Minibinder variants against enoyl-CoA hydratase domain-containing protein 3

The target was mitochondrial enoyl-CoA hydratase domain-containing protein 3.

Target sequence: MSLIKYEENGKIGTITLDNDKQRNALSLELIRELDAKLTEIANERKINVVIIQAEGKVFSSGHNLREIDGAPVEDVANLFEECQALMEKIRNIPQVVISKVHAIATAAGAQLVAASDLAIASDNSLFATPGTLIGLFCHTPAVFVSRNLDRKKAAELLFTGDFITAEEAKIHGLINRVVPLEKLDEETEKFANSVARHSLAVLEAGKKQLYTQLQITNDFDALTYSSDVMVKNSQKPDAVEGIRAFLEKRPAEWSDR

Starting binder sequence: MVTAEEINRMTPDEMDDEIDRLMAIVVGIMKANMKNPTDELRRQIARGSYLLYYVILQSADDN

Folding the sequences together gives this model.
Amino acid sequence: MSLIKYEENGKIGTITLDNDKQRNALSLELIRELDAKLTEIANERKINVVIIQAEGKVFSSGHNLREIDGAPVEDVANLFEECQALMEKIRNIPQVVISKVHAIATAAGAQLVAASDLAIASDNSLFATPGTLIGLFCHTPAVFVSRNLDRKKAAELLFTGDFITAEEAKIHGLINRVVPLEKLDEETEKFANSVARHSLAVLEAGKKQLYTQLQITNDFDALTYSSDVMVKNSQKPDAVEGIRAFLEKRPAEWSDR
Amino acid sequence: MVTAEEINRMTPDEMDDEIDRLMAIVVGIMKANMKNPTDELRRQIARGSYLLYYVILQSADDN
């Protein structure tokens, strides 16, 4: 039985986490299904935006503790390695990934939201990294959480294990938008379309450059790298078309190249 | 306030209802607490957070 559903509408693909009985846990099986779907999306290059949403009472509760408790250490290591590979894929595929959060995201579930390029949440959504409550600090979620939230807010979330609201998450940089739950579908579609209307080639180049330069500590080294990327992008078909269309006062026609 | 023992006796449907209830309480308390939290509100948030996460974990145990 599949733990996810998938549908496409235009340039937007929607992945739905569909395992409410386990609170959409990022079990090894769900990680593998999600990884496989994202690989397919990346290779096909049919869509520009991936929405990750969920059905049920929570967005995702994090890993399945049954895969950790009493498991051989090499199996636990593999679980975390495959989860890492999934999060890396989210950051590396050509498409912009949007988390659509309708409820509660905890631990690796909060990590998934933080790893997504963009995120929109309902106003009743809650976020936590509550590993301290069970003696297993949220070490891996801490990476993305601390890179999105203010340092003190991230430390508060990680060390207390307490929930923060969607509005607090937005204020401190974990997510982009908060809307009433009843408007979540509509506002997510608007958000996704604001990205999906652009060239996939431009989105891909921008996404790779954004995350690469963020790892370059020296501003001028980051700028040198980014200038080279910009020169290369200017020579791509869609940049040539986009600039020409603008100067000619006509709509651009994207080839996604 | 619902206890851990009471949670352990709940049916799956009762656990779903309890998640909804705890979520509404935590959101409501946190919104009231955002500007000038009292020690009592902080304690309620901490306890609500523990209970909500406990219910989520308990209900995810599909034995």

Nothing here was measured; all structures and effects on binding were computed predictions.

1. Computed for D61L: tighter binding than the starting design. On binder helix 3, D61 had formed a salt bridge with target R66, and leucine packed against that arginine instead. Binder M30 also gained contact with target L126, and binder I45 and S49 with target D162. The contacts did not establish why giving up a salt bridge helped. This variant became the baseline.

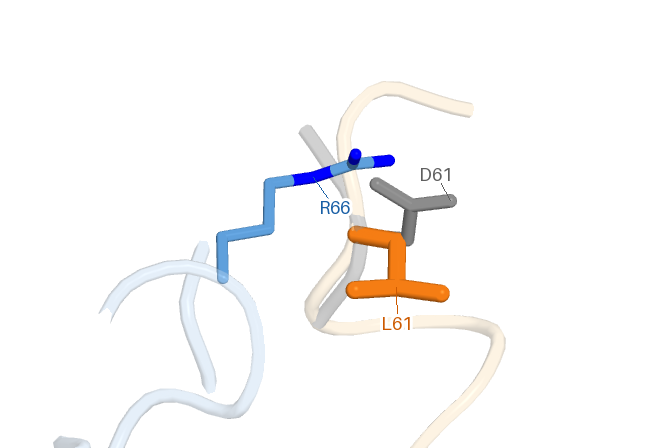
D61L beside target R66, with the old side chain gray, the new one orange and target residues blue. Each close-up shows one of several predicted models, with close polar atoms joined by dashes; the text goes by what most predictions agree on, which may be fewer bonds.

2. The binder with A46K was predicted to bind about as avidly as the baseline. The helix 3 alanine had only grazed target D162, whereas lysine packed against it and formed a salt bridge. Binder I45 and S49 lost contact with D162, and S49 lost its hydrogen bond to the target F163 backbone, possibly cancelling the gain. A46 stayed.

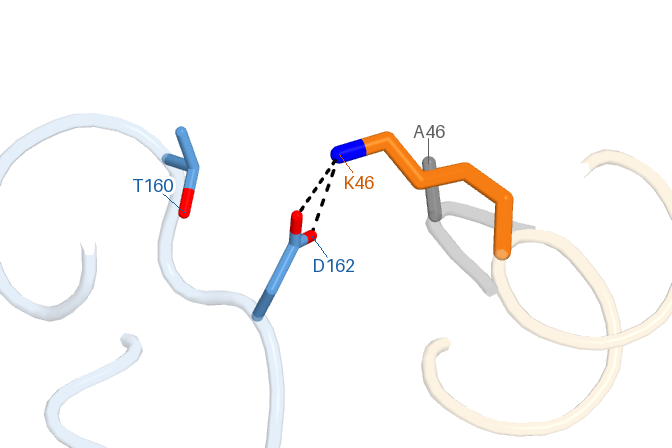
A46K with target T160 and D162.

3. Status of M23H: predicted affinity improved over the baseline. On helix 2, methionine had rested against target A103, I104 and N124. Histidine kept those contacts, reached target L126 and hydrogen-bonded to the N124 backbone. Its flat, polar ring probably suited a site offering both nonpolar surface and an exposed backbone group. M23H joined D61L in the baseline.

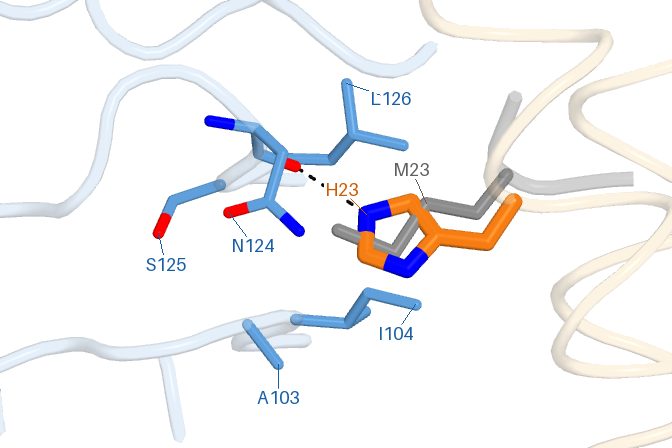
M23H with target A103, I104, N124 and L126.

4. Note on I56R: predicted binding went down sharply. The helix 3 isoleucine had nestled against target R23, V58 and I104. Arginine added hydrogen bonds to target S61 and T106 but lost the R23 contact, while binder Y53 lost its contact with T106. Placing a long, charged group at a nonpolar packing site probably cost more than the hydrogen bonds returned. I56 was kept.

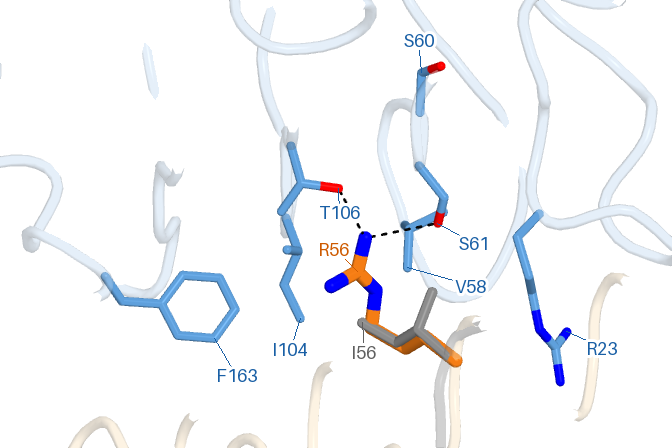
I56R with target R23, V58, S61, I104 and T106.

5. The S49E variant came out about level with the baseline in modelled binding. Like serine, glutamate at this helix 3 position touched target F163 and hydrogen-bonded to its backbone. It also brought a negative charge near target D162, and binder L52 lost contact with F163, with no evident net penalty. S49 remained.

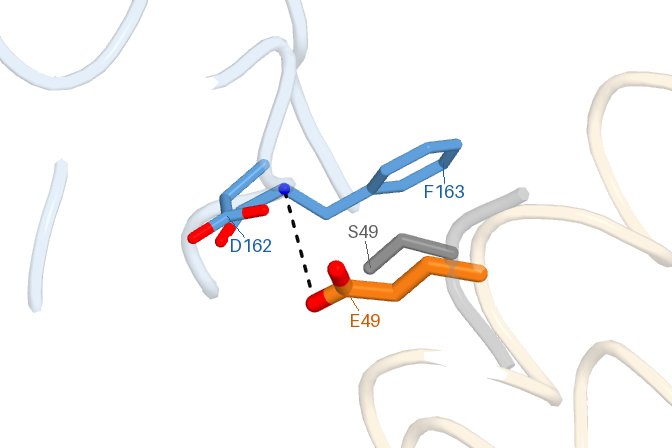
S49E with target D162 and F163.

6. Computed for S59D: weaker binding to the target. Near the end of helix 3, serine's hydrogen bond to target R23 became a salt bridge, with no changes elsewhere. The charge pair may not have repaid the cost of stripping water from the carboxylate. The baseline kept S59.

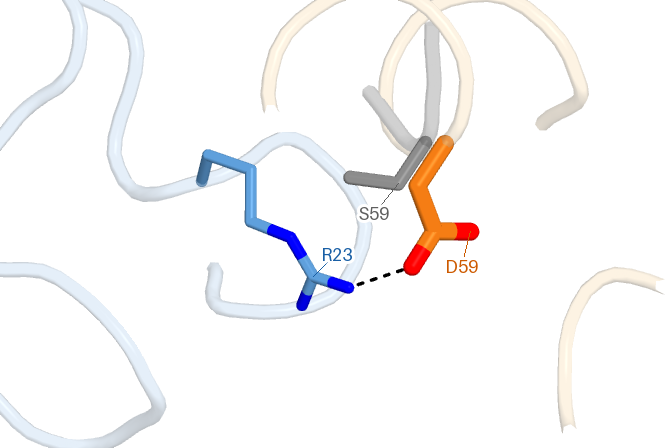
S59D with target R23.

7. The binder with H23R was expected to bind less avidly than the baseline. Arginine still touched target I104 and L126, but gave up the packing against target A103 and N124 and the backbone hydrogen bond. Binder V27 also lost contact with N124. The longer, charged side chain apparently could not reproduce the ring's fit, and H23 stayed.

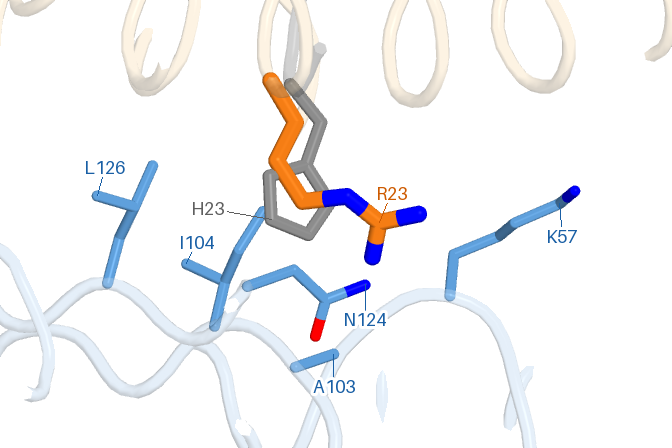
H23R with target A103, I104, N124 and L126.

8. Status of V27I: predicted affinity roughly retained. Both side chains at this helix 2 position lay against target N124 and L126, so the extra carbon found no new partner. Nearby, binder M30 exchanged its contact with target F163 for one with L126. The substitution was not carried forward.

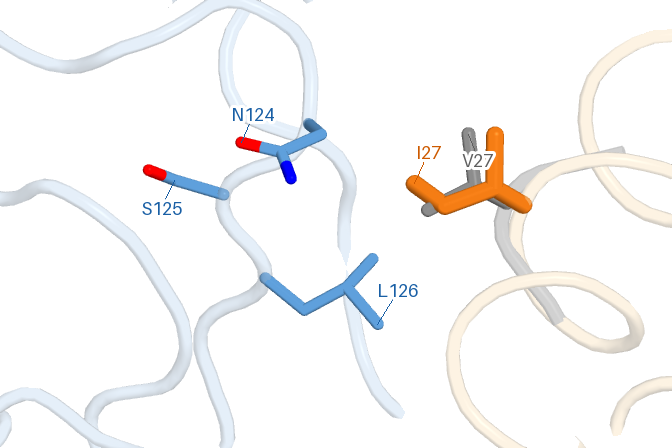
V27I with target N124, S125 and L126.

9. Note on L61F: predicted binding hardly moved. Phenylalanine preserved leucine's packing and backbone hydrogen bond with target R66 and extended to target N64 and L65, while binder N63 lost contact with target K21. The ring's wider reach brought no clear benefit, and L61 remained.

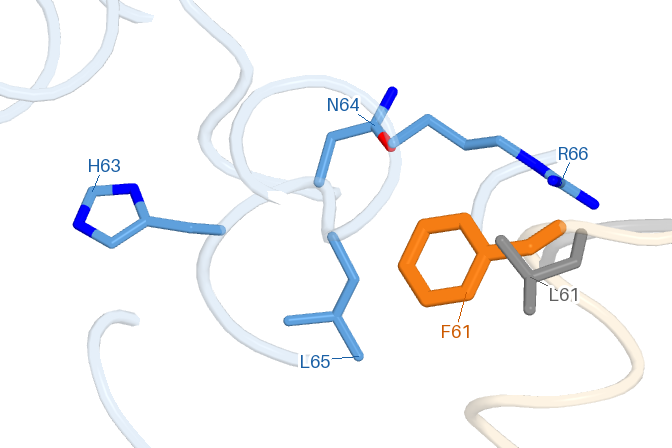
L61F with target N64, L65 and R66.

10. As for the L61R variant, it was modelled to bind about as well as the baseline. Arginine lost both interactions with target R66 and merely brushed target K21 and Q22; binder N63 again lost its K21 contact. This tolerance suggested that the earlier gain at position 61 owed more to removing aspartate than to leucine's packing. L61 was retained.

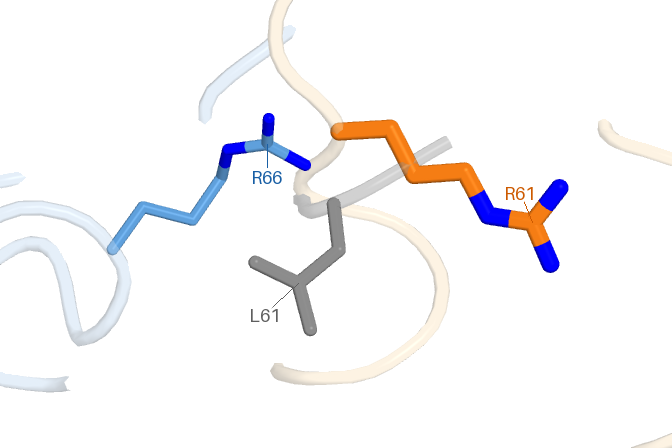
L61R with target R66.

11. Computed for H23Q: weaker binding than the baseline. Glutamine kept the hydrogen bond to the target N124 backbone but packed only against target I104, losing histidine's packing with A103, N124 and L126. The hydrogen bond alone therefore seemed insufficient. H23 was kept.

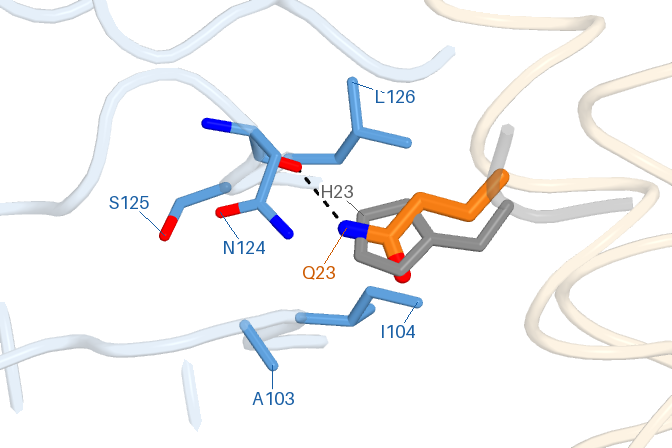
H23Q with target A103, I104, N124 and L126.

12. The binder with V27N was predicted to bind about as avidly as the baseline. Asparagine held on to target L126 but not target N124. Binder S49 gained contact with target D162, and binder L61 lost its backbone hydrogen bond to target R66. Position 27 appeared to tolerate a polar side chain, but valine stayed.

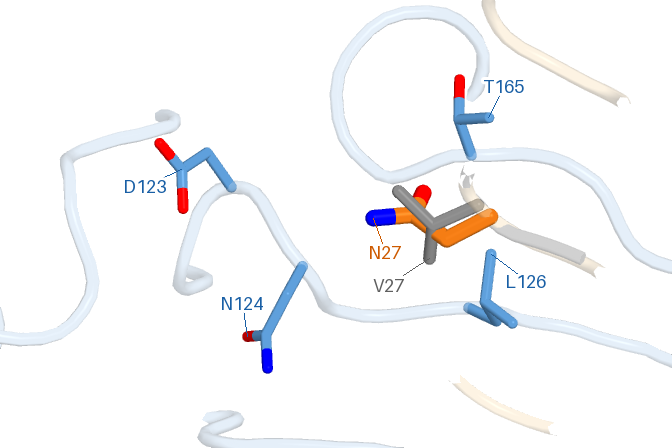
V27N with target D123, N124, L126 and T165.

13. Status of D20E: computed affinity essentially unchanged. On helix 2, aspartate had both packed against target K57 and formed a salt bridge with it. Glutamate kept only the salt bridge, suggesting that either acid could serve this lysine. D20 remained.

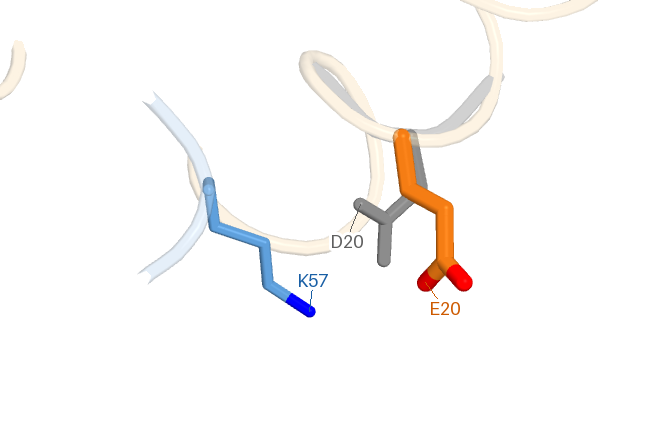
D20E with target K57.

14. Note on H23L: predicted binding fell steeply. Leucine touched target I104 and L126 but lost A103 and N124, and its side chain could form no hydrogen bond. Binder V27 also parted from target N124, and binder L61 lost its backbone hydrogen bond to target R66. Losing polar and packing contacts together probably contributed to the drop. The baseline kept H23.

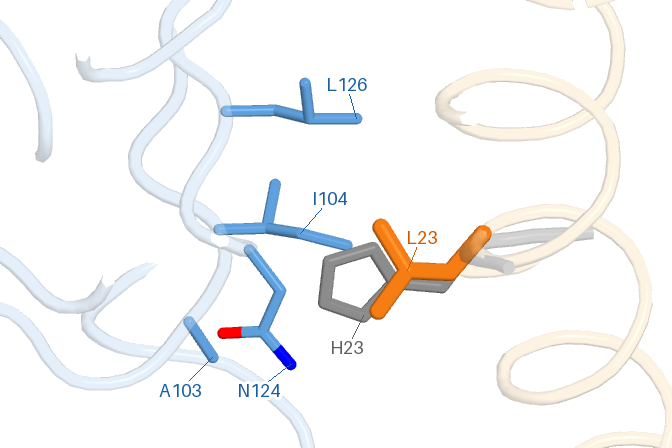
H23L with target A103, I104, N124 and L126.

15. The M30G variant came out ahead of the baseline in predicted binding. The helix 2 methionine had lain across target F163, I164 and T165, whereas glycine scarcely reached T165. However, binder V26 now packed against target F163, binder K31 hydrogen-bonded to the target D123 backbone, and binder M34 met target E167. Removing the side chain may have let the helix settle closer, outweighing glycine's usual cost to helix stability. M30G was adopted.

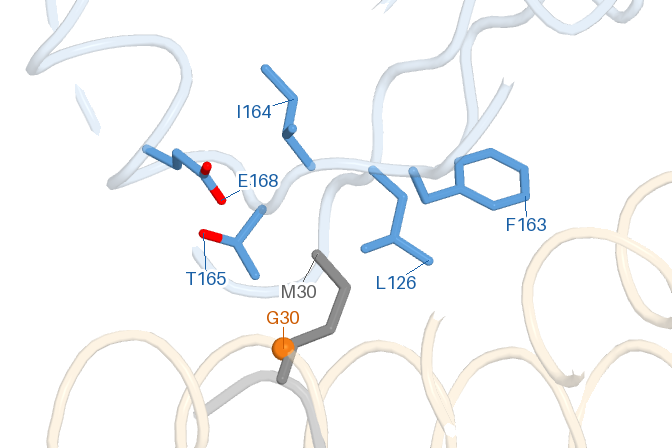
M30G with target L126, F163, I164 and T165.

The best design combined D61L, M23H and M30G. It was predicted to bind far more tightly than the starting design, and its interface was modelled with confidence.

Final binder sequence: MVTAEEINRMTPDEMDDEIDRLHAIVVGIGKANMKNPTDELRRQIARGSYLLYYVILQSALDN

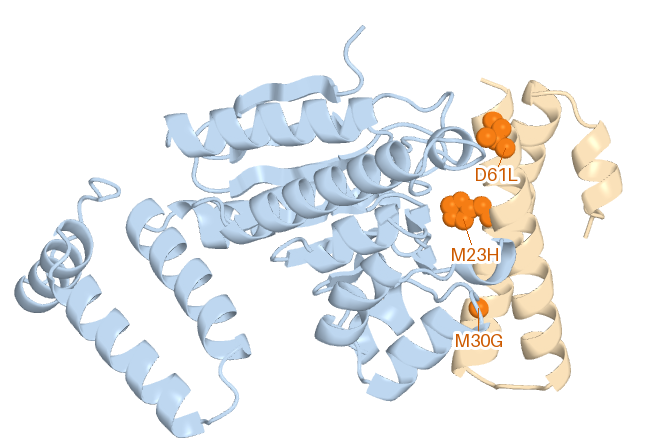
The final complex, with the target pale blue, the binder pale orange and side chains that differ from the start as orange spheres.

On binder helix 2, the predictions favored histidine at position 23, combining packing against target A103, I104 and L126 with a hydrogen bond to the target N124 backbone. They preferred glycine to methionine at 30, with neighboring V26, K31 and M34 reaching the target. Acids at binder positions 16 and 20 paired with target R23 and K57, although 16 was never varied. Position 27 accepted valine, isoleucine or asparagine.

On helix 3, they favored nonpolar isoleucine at 56, against target R23, V58 and I104, and small, neutral serine at 59, hydrogen-bonded to target R23. Binder Y50, L52 and Y53 supplied further packing but were not varied. Serine or glutamate at 49 could engage the target F163 backbone, and leucine, phenylalanine and arginine served similarly at 61.

The predictions argued most strongly against arginine at binder position 56 and leucine at 23, and also against arginine, glutamine or methionine at 23 and aspartate at 59 or 61. No added salt bridge improved predicted binding; shape fit and well-placed hydrogen bonds appeared to matter more.